Interviewer: What is the starting design, and how does it sit? It is an antibody Fv against the hypervirulence associated protein TUDOR domain-containing protein from leotiomyceta, possibly just one domain of it.

The target: MPQYKEGQNVRYKPVGGPDSNTPESTGCIMSVLTEPGTQAGRNVDASESRPRYEIENQNTGKTTTIYEENILGTV

The starting design: VH: EVQLVESGGGLVKPGGSLKLSCAASGFTFSEYVMSWVRQSPEKRLEWVATIFKSASTTYYPDSVKGRFTISRDNAKNTLYLQMSSLRSDDTAIYYCTRWQKIGLILGYWGQGTILTVSS VL: DIVVTQSPKFMSTSAGDRVSITCKARQDVGKNFNWYQQKPGQSPKLLIYRVSNRHTGVPDRFTGSGSGTDFTLTISSVQSEDVADYFCQQYNNGILTFGAGTKLELK

In silico complex, binder last:
């Protein structure tokens, strides 16, 4: 079950796990997948228990796709 | 080429209802976030609704929340705005807009359809 | 309850002049800040996106700048075809807010 929805601004880590040394980024959720599909130009896996998020970085405009564990919270 | 064609505007009395449509072509409609923006007779722009690709996520400003409903039919490439409890200050040109994929940008605007709310 | 403040409301200038239009956001929106141009009798169209990027076909005389809460649109040498209304717009958590607009006229 997704905790976040399209249009929300979130803090996230674009690479690595949530506990990695990757700096936090802030961005906007552009799509949420609960089944396999395409995000950020990539084919990705997703399910109701492990939803996947397409996020656009608010400072760089770079789009990435991550699982929910890499989202650290809303802003 | 991207085209957005609004329809359904007209003259409505206060308290009335009206449904606007926007026919989209030239792009994969289901892949884009869509919004409605209105322009008052004083030329002020006000965003009034957004619907994301899933069609279940929508946003509204307080000025229209509870009175306006945005929806989409991805099979028909059509965006809708159902308006109810209309007031004179809802009088405006209503534009259908498509977001770009980068920058949270209203990149394409239709020609608009005119709603006049008057007794 | 002002969210985006745009100034000036009206600007009367001569062709070739350098002009600036400013918008102040209530809070830091990163680069989620855009500018639109609306020529007489036309729909608005995208001019500058993500603070400083010109949309396709926009002449170099239009530049966007700013950061944090303060944003500026500059026209380095105004031409007659630049007579228009100009609007800034911010995005934050699903909410889009436009500035009140600036009407640019030639003397």
């Amino acid at each position: 079950m997704p905790q976040y929805k399209e249009g929300q601004n979130v803090r996230y880590k674009p690479v690595g796990g949530p506990d990695s040394n990757t700096p936090e980024s802030t961005g906007c959720i552009m799509s949420v997948l609960t089944e396999p599909g395409t995000q950020a130009g990539r084919n990705v896996d997703a399910s109701e228990s492990r939803p996947r998020y397409e996020i656009e970085n608010q400072n760089t405009g770079k789009t990435t796709t991550i699982y929910e564990e890499n989202i650290l919270g809303t802003v | 080429e991207v085209q957005l064609v609004e329809s359904g505007g007209g003259l409505v009395k206060p308290g009335g209802s009206l449904k606007l449509s926007c026919a989209a072509s030239g792009f994969t409609f289901s892949e884009y976030v869509m919004s409605w923006v209105r322009q008052s007779p004083e030329k002020r722009l006000e965003w009034v609704a957004t619907i994301f690709k899933s069609a279940s996520t929508t946003y509204y400003p307080d000025s229209v929340k509870g009175r306006f409903t945005i929806s989409r039919d991805n099979a028909k490439n059509t965006l809708y705005l159902q308006m109810s409890s209309l007031r004179s200050d809802d009088t405006a040109i209503y534009y259908c807009t498509r977001w770009q994929k980068i920058g949270l940008i209203l990149g394409y605007w239709g020609q608009g359809t005119i709603l006049t709310v008057s007794s | 309850d002002i969210v985006v403040t745009q100034s000036p409301k009206f600007m009367s200038t001569s062709a070739g002049d350098r002009v600036s239009i400013t918008c102040k956001a209530r809070q830091d929106v990163g680069k989620n800040f855009n500018w639109y141009q609306q020529k007489p009798g036309q729909s608005p169209k995208l001019l500058i996106y993500r603070v400083s990027n010109r949309h396709t076909g926009v002449p170099d005389r239009f530049t966007g700048s700013g950061s944090g809460t303060d944003f500026t649109l500059t026209i380095s040498s105004v031409q007659s075809e630049d007579v228009a209304d100009y609007f800034c717009q911010q995005y934050n958590n699903g909410i889009l807010t436009f500035g009140a607009g600036t009407k640019l006229e030639l003397k």

Designer: The structures are predictions, and every binding outcome is computed from them rather than measured. Numbering runs sequentially along each chain, and antibody residues are marked VH or VL.

CDR-H2 gathers around target E6: VH F52 and Y59 lie against it and target G7, while VH S54 and T57 hydrogen-bond to it. VH K53 forms a salt bridge with target E54. In CDR-H3, VH W99 and L104 cover target M30. CDR-L3 meets the target strand from G7 to N9, and CDR-L1 reaches the target loop at Q58 and N59.

Interviewer: What happens with VL K31L, R50T and Y91T together?

Designer: Predicted affinity falls sharply. Leucine at VL 31 rests against target Q58 and N59 but lacks the lysine's backbone hydrogen bond to Q58. VL 50, in CDR-L2, gives up its light contact with that loop. VL Y91 bonds to the target G7 backbone and leans on target C28, whereas the shorter threonine does neither. Any of these losses could contribute, and the starting design stays.

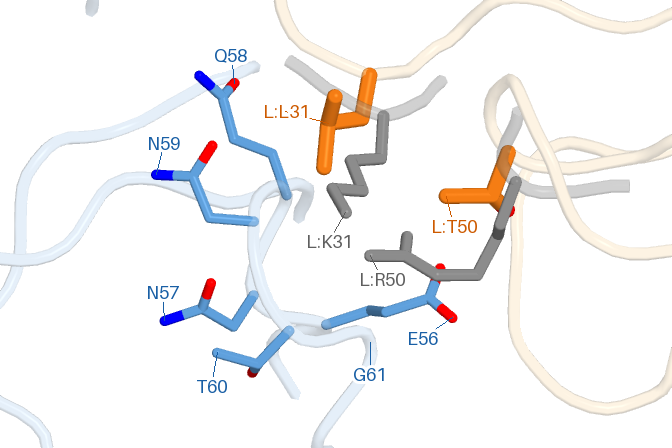
VL R50T and K31L near target E56 through G61, with old side chains gray, new ones orange and target residues blue. In every panel, a dashed line is a polar contact in that particular model; the discussion ignores those that don't recur across predictions.

Interviewer: How about VH I102V with VL Y91F and N92S?

Designer: Predicted binding is stronger, making this the best design so far. Phenylalanine at VL 91 loses the tyrosine's hydrogen bond but keeps a ring against target G7 and C28, suggesting the hydroxyl is dispensable. VH 102 and VL 92 only graze the target before and after. Elsewhere, VL N32 and R50 gain contact with target Q58. No single swap can take the credit, and all three carry forward.

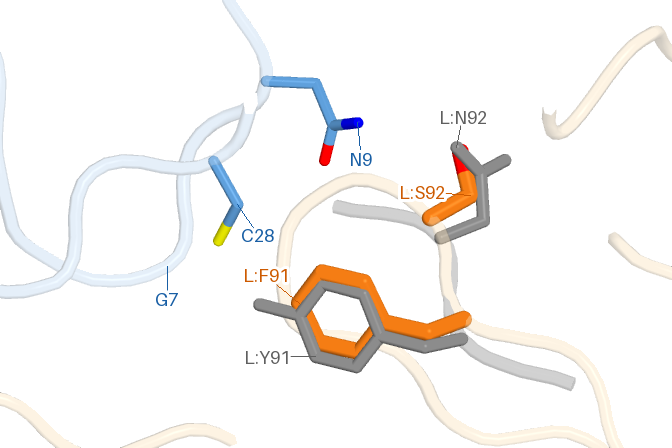
VL Y91F and N92S beside target G7, N9 and C28.

Interviewer: And VH S54F with VL G30L and N93T?

Designer: That variant has much weaker predicted binding and is set aside. VL N93 hydrogen-bonds with target N9 and V75, while threonine merely rests against target Q8. VH 54 loses its bond to target E6, although VH S56 picks one up. The leucine at VL 30 settles against target Q58, but VL K31 loses its backbone bond there. Losing the asparagine's network is a plausible cause, though it isn't isolated.

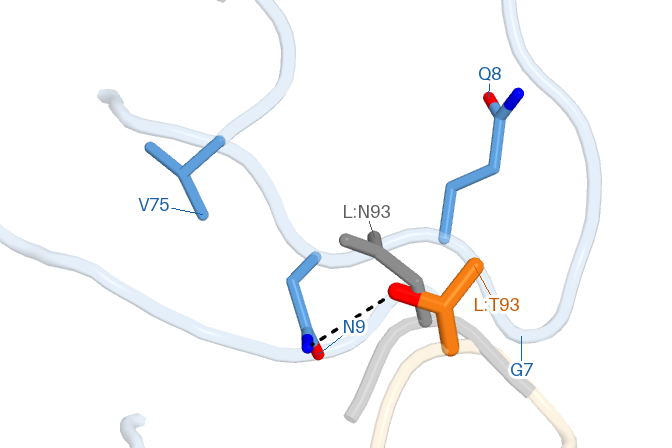
VL N93T with target G7, Q8, N9 and V75.

Interviewer: What does VH S54R do alone?

Designer: Predicted affinity is about level, so serine stays. Its hydrogen bond to target E6 goes, and arginine only brushes target E6 and V32, forming no salt bridge despite its charge. VL N32 also slips off target Q58.

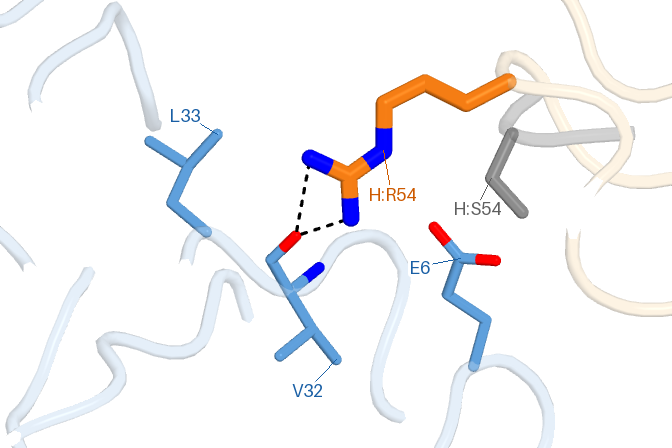
VH S54R near target E6, V32 and L33.

Interviewer: And VH S54G?

Designer: Again, predicted binding is essentially unchanged, and serine is kept. Glycine has no lasting contact with the target. The serine's bond seems expendable, perhaps because VH T57 and Y59 also hold target E6.

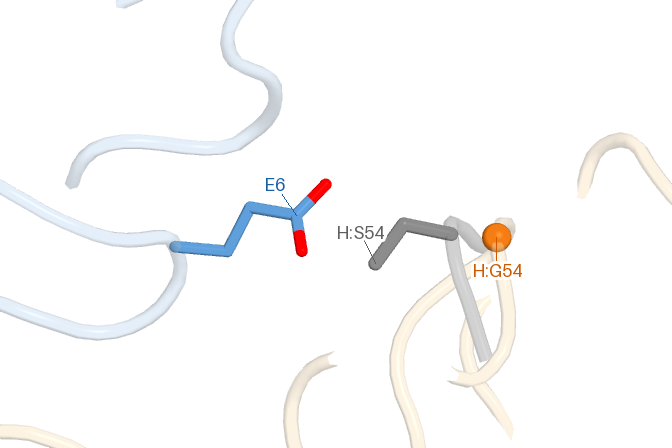
VH S54G beside target E6.

Interviewer: What about VH Y59E?

Designer: There is a large fall in predicted affinity, so tyrosine stays. It lies across target K5, E6 and G7 and bonds to the E6 backbone. Glutamate trades all that for a salt bridge with target K5. The bridge from VH K53 to target E54 also goes, as does the VL N32 contact with target Q58. A charge pair apparently cannot replace the ring's broad coverage.

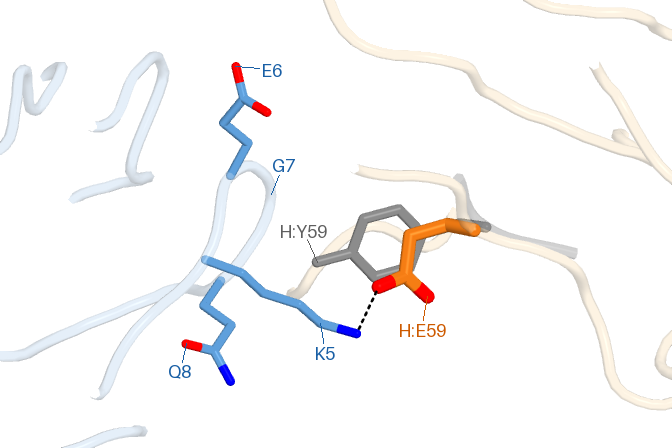
VH Y59E alongside target K5 through Q8.

Interviewer: How does VL N32S fare?

Designer: Predicted affinity rises, and this becomes the best design so far. Asparagine sits against target Q58, whereas the smaller serine hardly reaches it. VL R50 shifts its hydrogen bonding from the backbone of target Q58 and N59 to that of T60, and the VL K31 backbone gains a bond to target N59. Less bulk in CDR-L1 may let these neighbors fit the loop better.

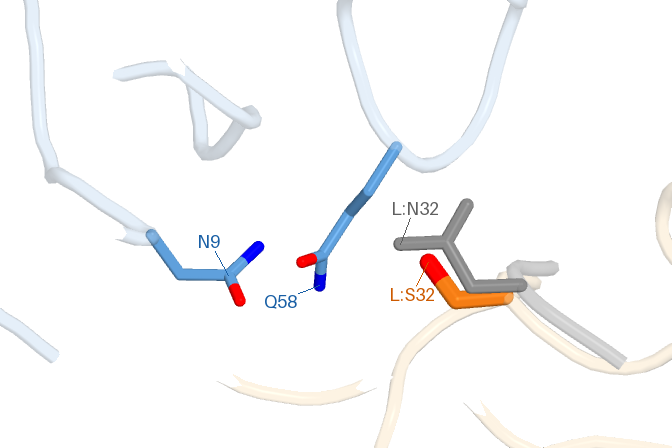
VL N32S with target N9 and Q58.

Interviewer: What comes of combining VH V102I with VL S32N and S92N?

Designer: Predicted binding is weaker, so these returns to the starting residues are dropped. VH 102 skims target E56 either way. VL N92 bonds to target N9, and VL N32 meets target Q58 again. VL R50 leaves target T60 for a salt bridge with target E56 and a bond to the N59 backbone, while VL K31 loses its bond to target N59. Undoing the arrangement around VL S32 may outweigh the new bonds.

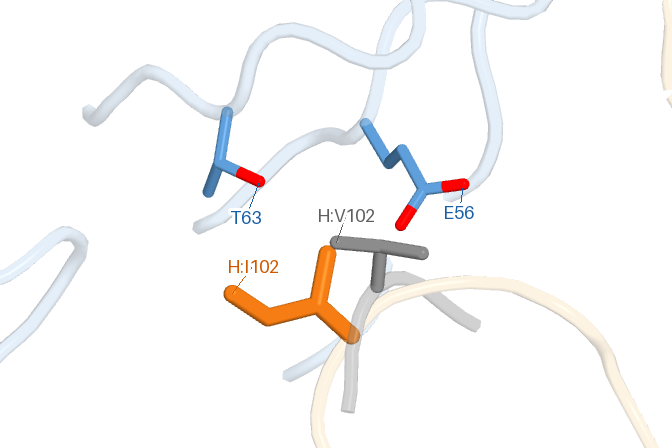
VH V102I near target E56 and T63.

Interviewer: What about VH W99F?

Designer: Predicted affinity falls, and tryptophan remains. Its large ring presses on target M30, whose flexible, nonpolar side chain suits an aromatic face. Phenylalanine makes no consistent contact, probably for lack of reach. The salt bridge between VH K53 and target E54 disappears too.

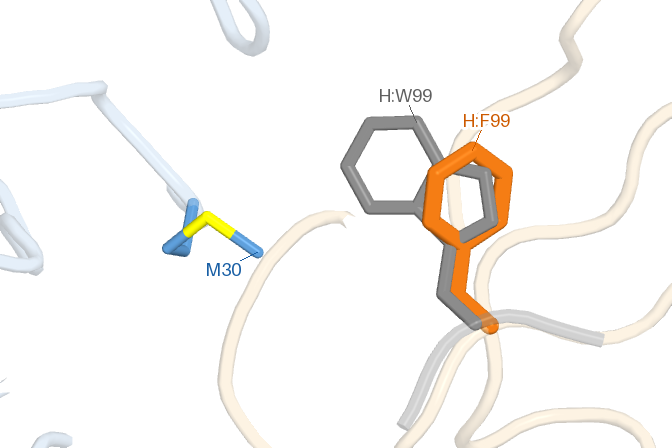
VH W99F beside target M30.

Interviewer: And VH I105T?

Designer: This swap gives stronger predicted binding and joins the best design so far. It puts a smaller, more polar side chain in CDR-H3, but neither residue stays in touch with the target, so the contacts don't explain the gain.

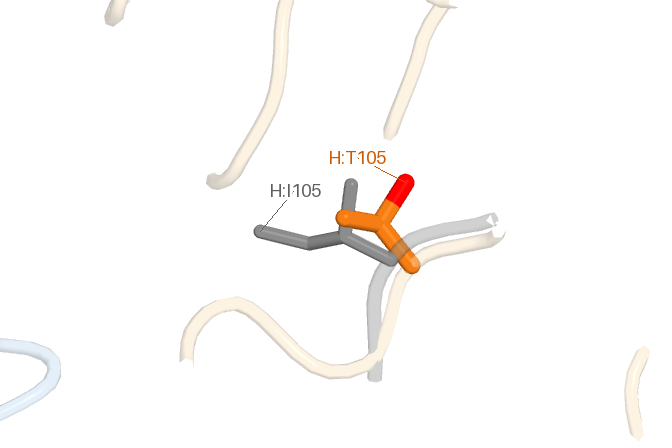
VH I105T, with no target residue close enough to draw.

Interviewer: What does VH G103S do?

Designer: Binding is predicted to be weaker, so glycine stays. Both residues make a backbone hydrogen bond to target E56, leaving no obvious cause. CDR-H3 may need a backbone shape that glycine adopts more easily, but that is conjecture.

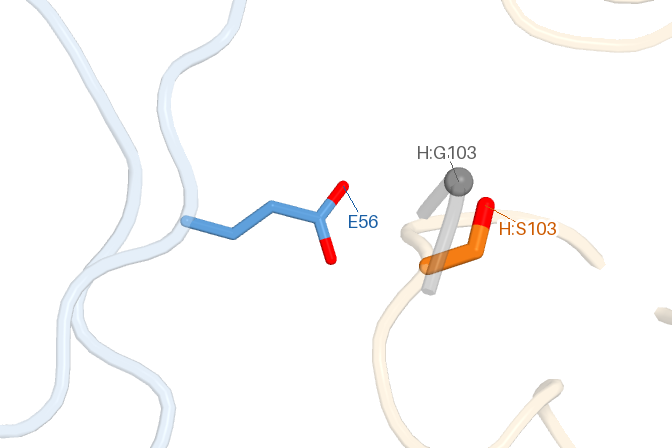
VH G103S next to target E56.

Interviewer: How about VH F52N?

Designer: Predicted affinity falls steeply, and the swap is discarded. Phenylalanine offers a flat surface to target E6 and G7, and glycine's lack of a side chain lets a ring come close. With the small, polar asparagine, the antibody cannot be placed reliably, so its new contacts are unknown.

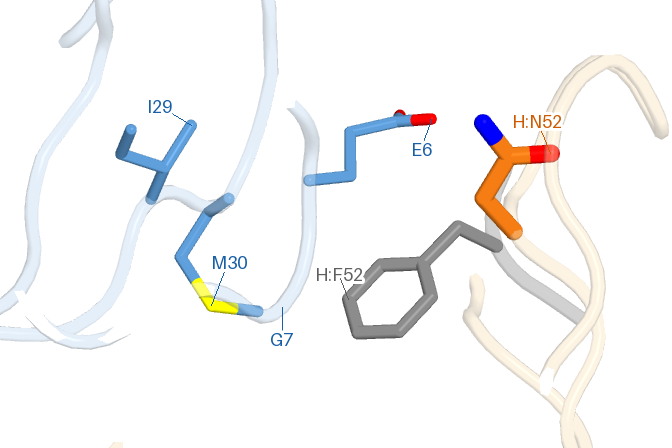
VH F52N laid onto the earlier design's pose, near target E6, G7, I29 and M30.

Interviewer: And VH F52V and Y59W with VL K31F?

Designer: Predicted binding is far weaker, and none of them carries forward. The swaps replace both rings lying on target E6 and G7, along with the lysine against target N59. The modelled placement is too uncertain to describe new contacts, and the blame cannot be divided.

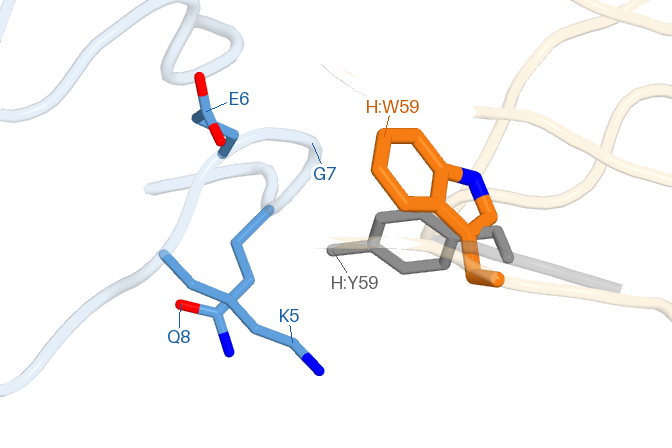
VH Y59W overlaid on the earlier design's pose, beside target K5 through Q8.

Interviewer: What happens with VH F52S?

Designer: Predicted affinity falls a long way, so phenylalanine stays. Once more, no dependable binding position emerges. Since serine and asparagine each do this alone, the ring against target E6 and G7 probably helps seat the whole antibody.

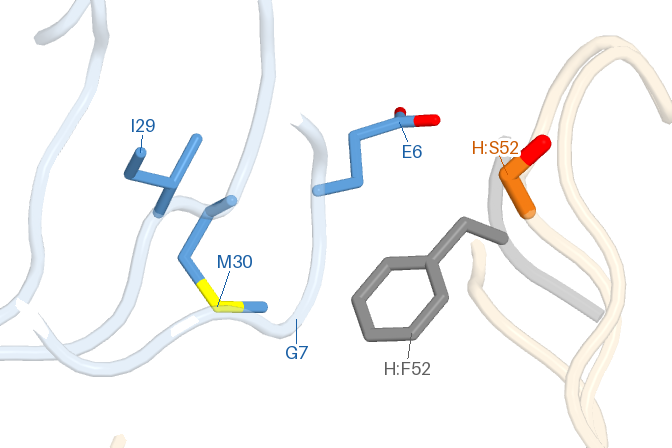
VH F52S superimposed on the earlier design's pose, with target E6, G7, I29 and M30.

Interviewer: And VL S92N by itself?

Designer: Predicted binding holds about steady, and serine is retained. Either residue only grazes target N9, though VL K31 regains its backbone bond with target Q58. This suggests the earlier triple reversal suffers mainly from its other swaps.

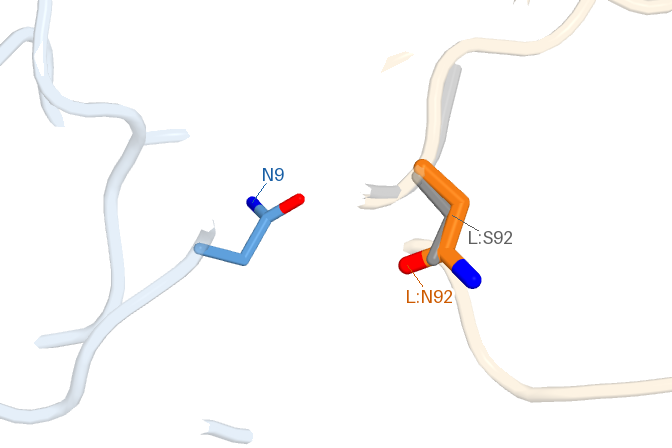
VL S92N near target N9.

Interviewer: Which design is best overall?

Designer: The one carrying VH I102V and I105T with VL N32S, Y91F and N92S. Its predicted binding is far stronger than the starting design's, and its interface is modelled with confidence.

Its sequence: VH: EVQLVESGGGLVKPGGSLKLSCAASGFTFSEYVMSWVRQSPEKRLEWVATIFKSASTTYYPDSVKGRFTISRDNAKNTLYLQMSSLRSDDTAIYYCTRWQKVGLTLGYWGQGTILTVSS VL: DIVVTQSPKFMSTSAGDRVSITCKARQDVGKSFNWYQQKPGQSPKLLIYRVSNRHTGVPDRFTGSGSGTDFTLTISSVQSEDVADYFCQQFSNGILTFGAGTKLELK

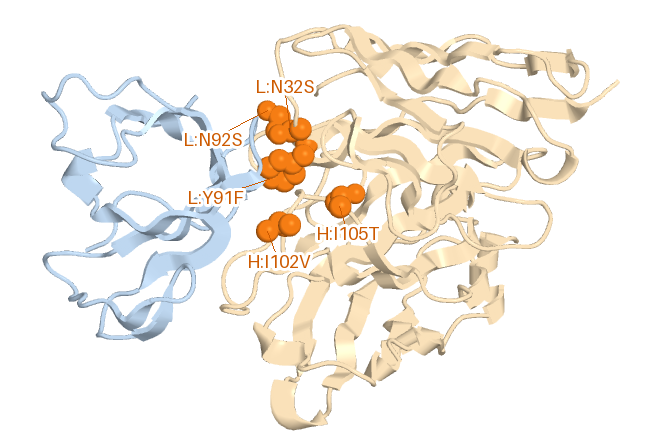
The final complex, with the target pale blue, the antibody pale orange and side chains that differ from the start as orange spheres.

Interviewer: So what does this target want from a binder?

Designer: The predictions favor aromatic cover: VH F52 and Y59 over target E6 and G7, and the large VH W99 on target M30. They also favor glycine at VH 103 and, for unclear reasons, threonine at VH 105. A small serine suits VL 32, with VL K31 and R50 holding the target loop from N59 to G61.

A ring at VL 91 against target C28 and asparagine at VL 93 against target N9 look worth keeping, though that evidence comes from combined swaps. The positive VH K53 and nonpolar VH L104 also form part of the interface, but no variant tests them. VH 54 and VL 92 tolerate some change.

The predictions argue against small polar residues at VH 52, a smaller ring at VH 99, and trading the ring at VH 59 for a negative charge, even one that makes a salt bridge.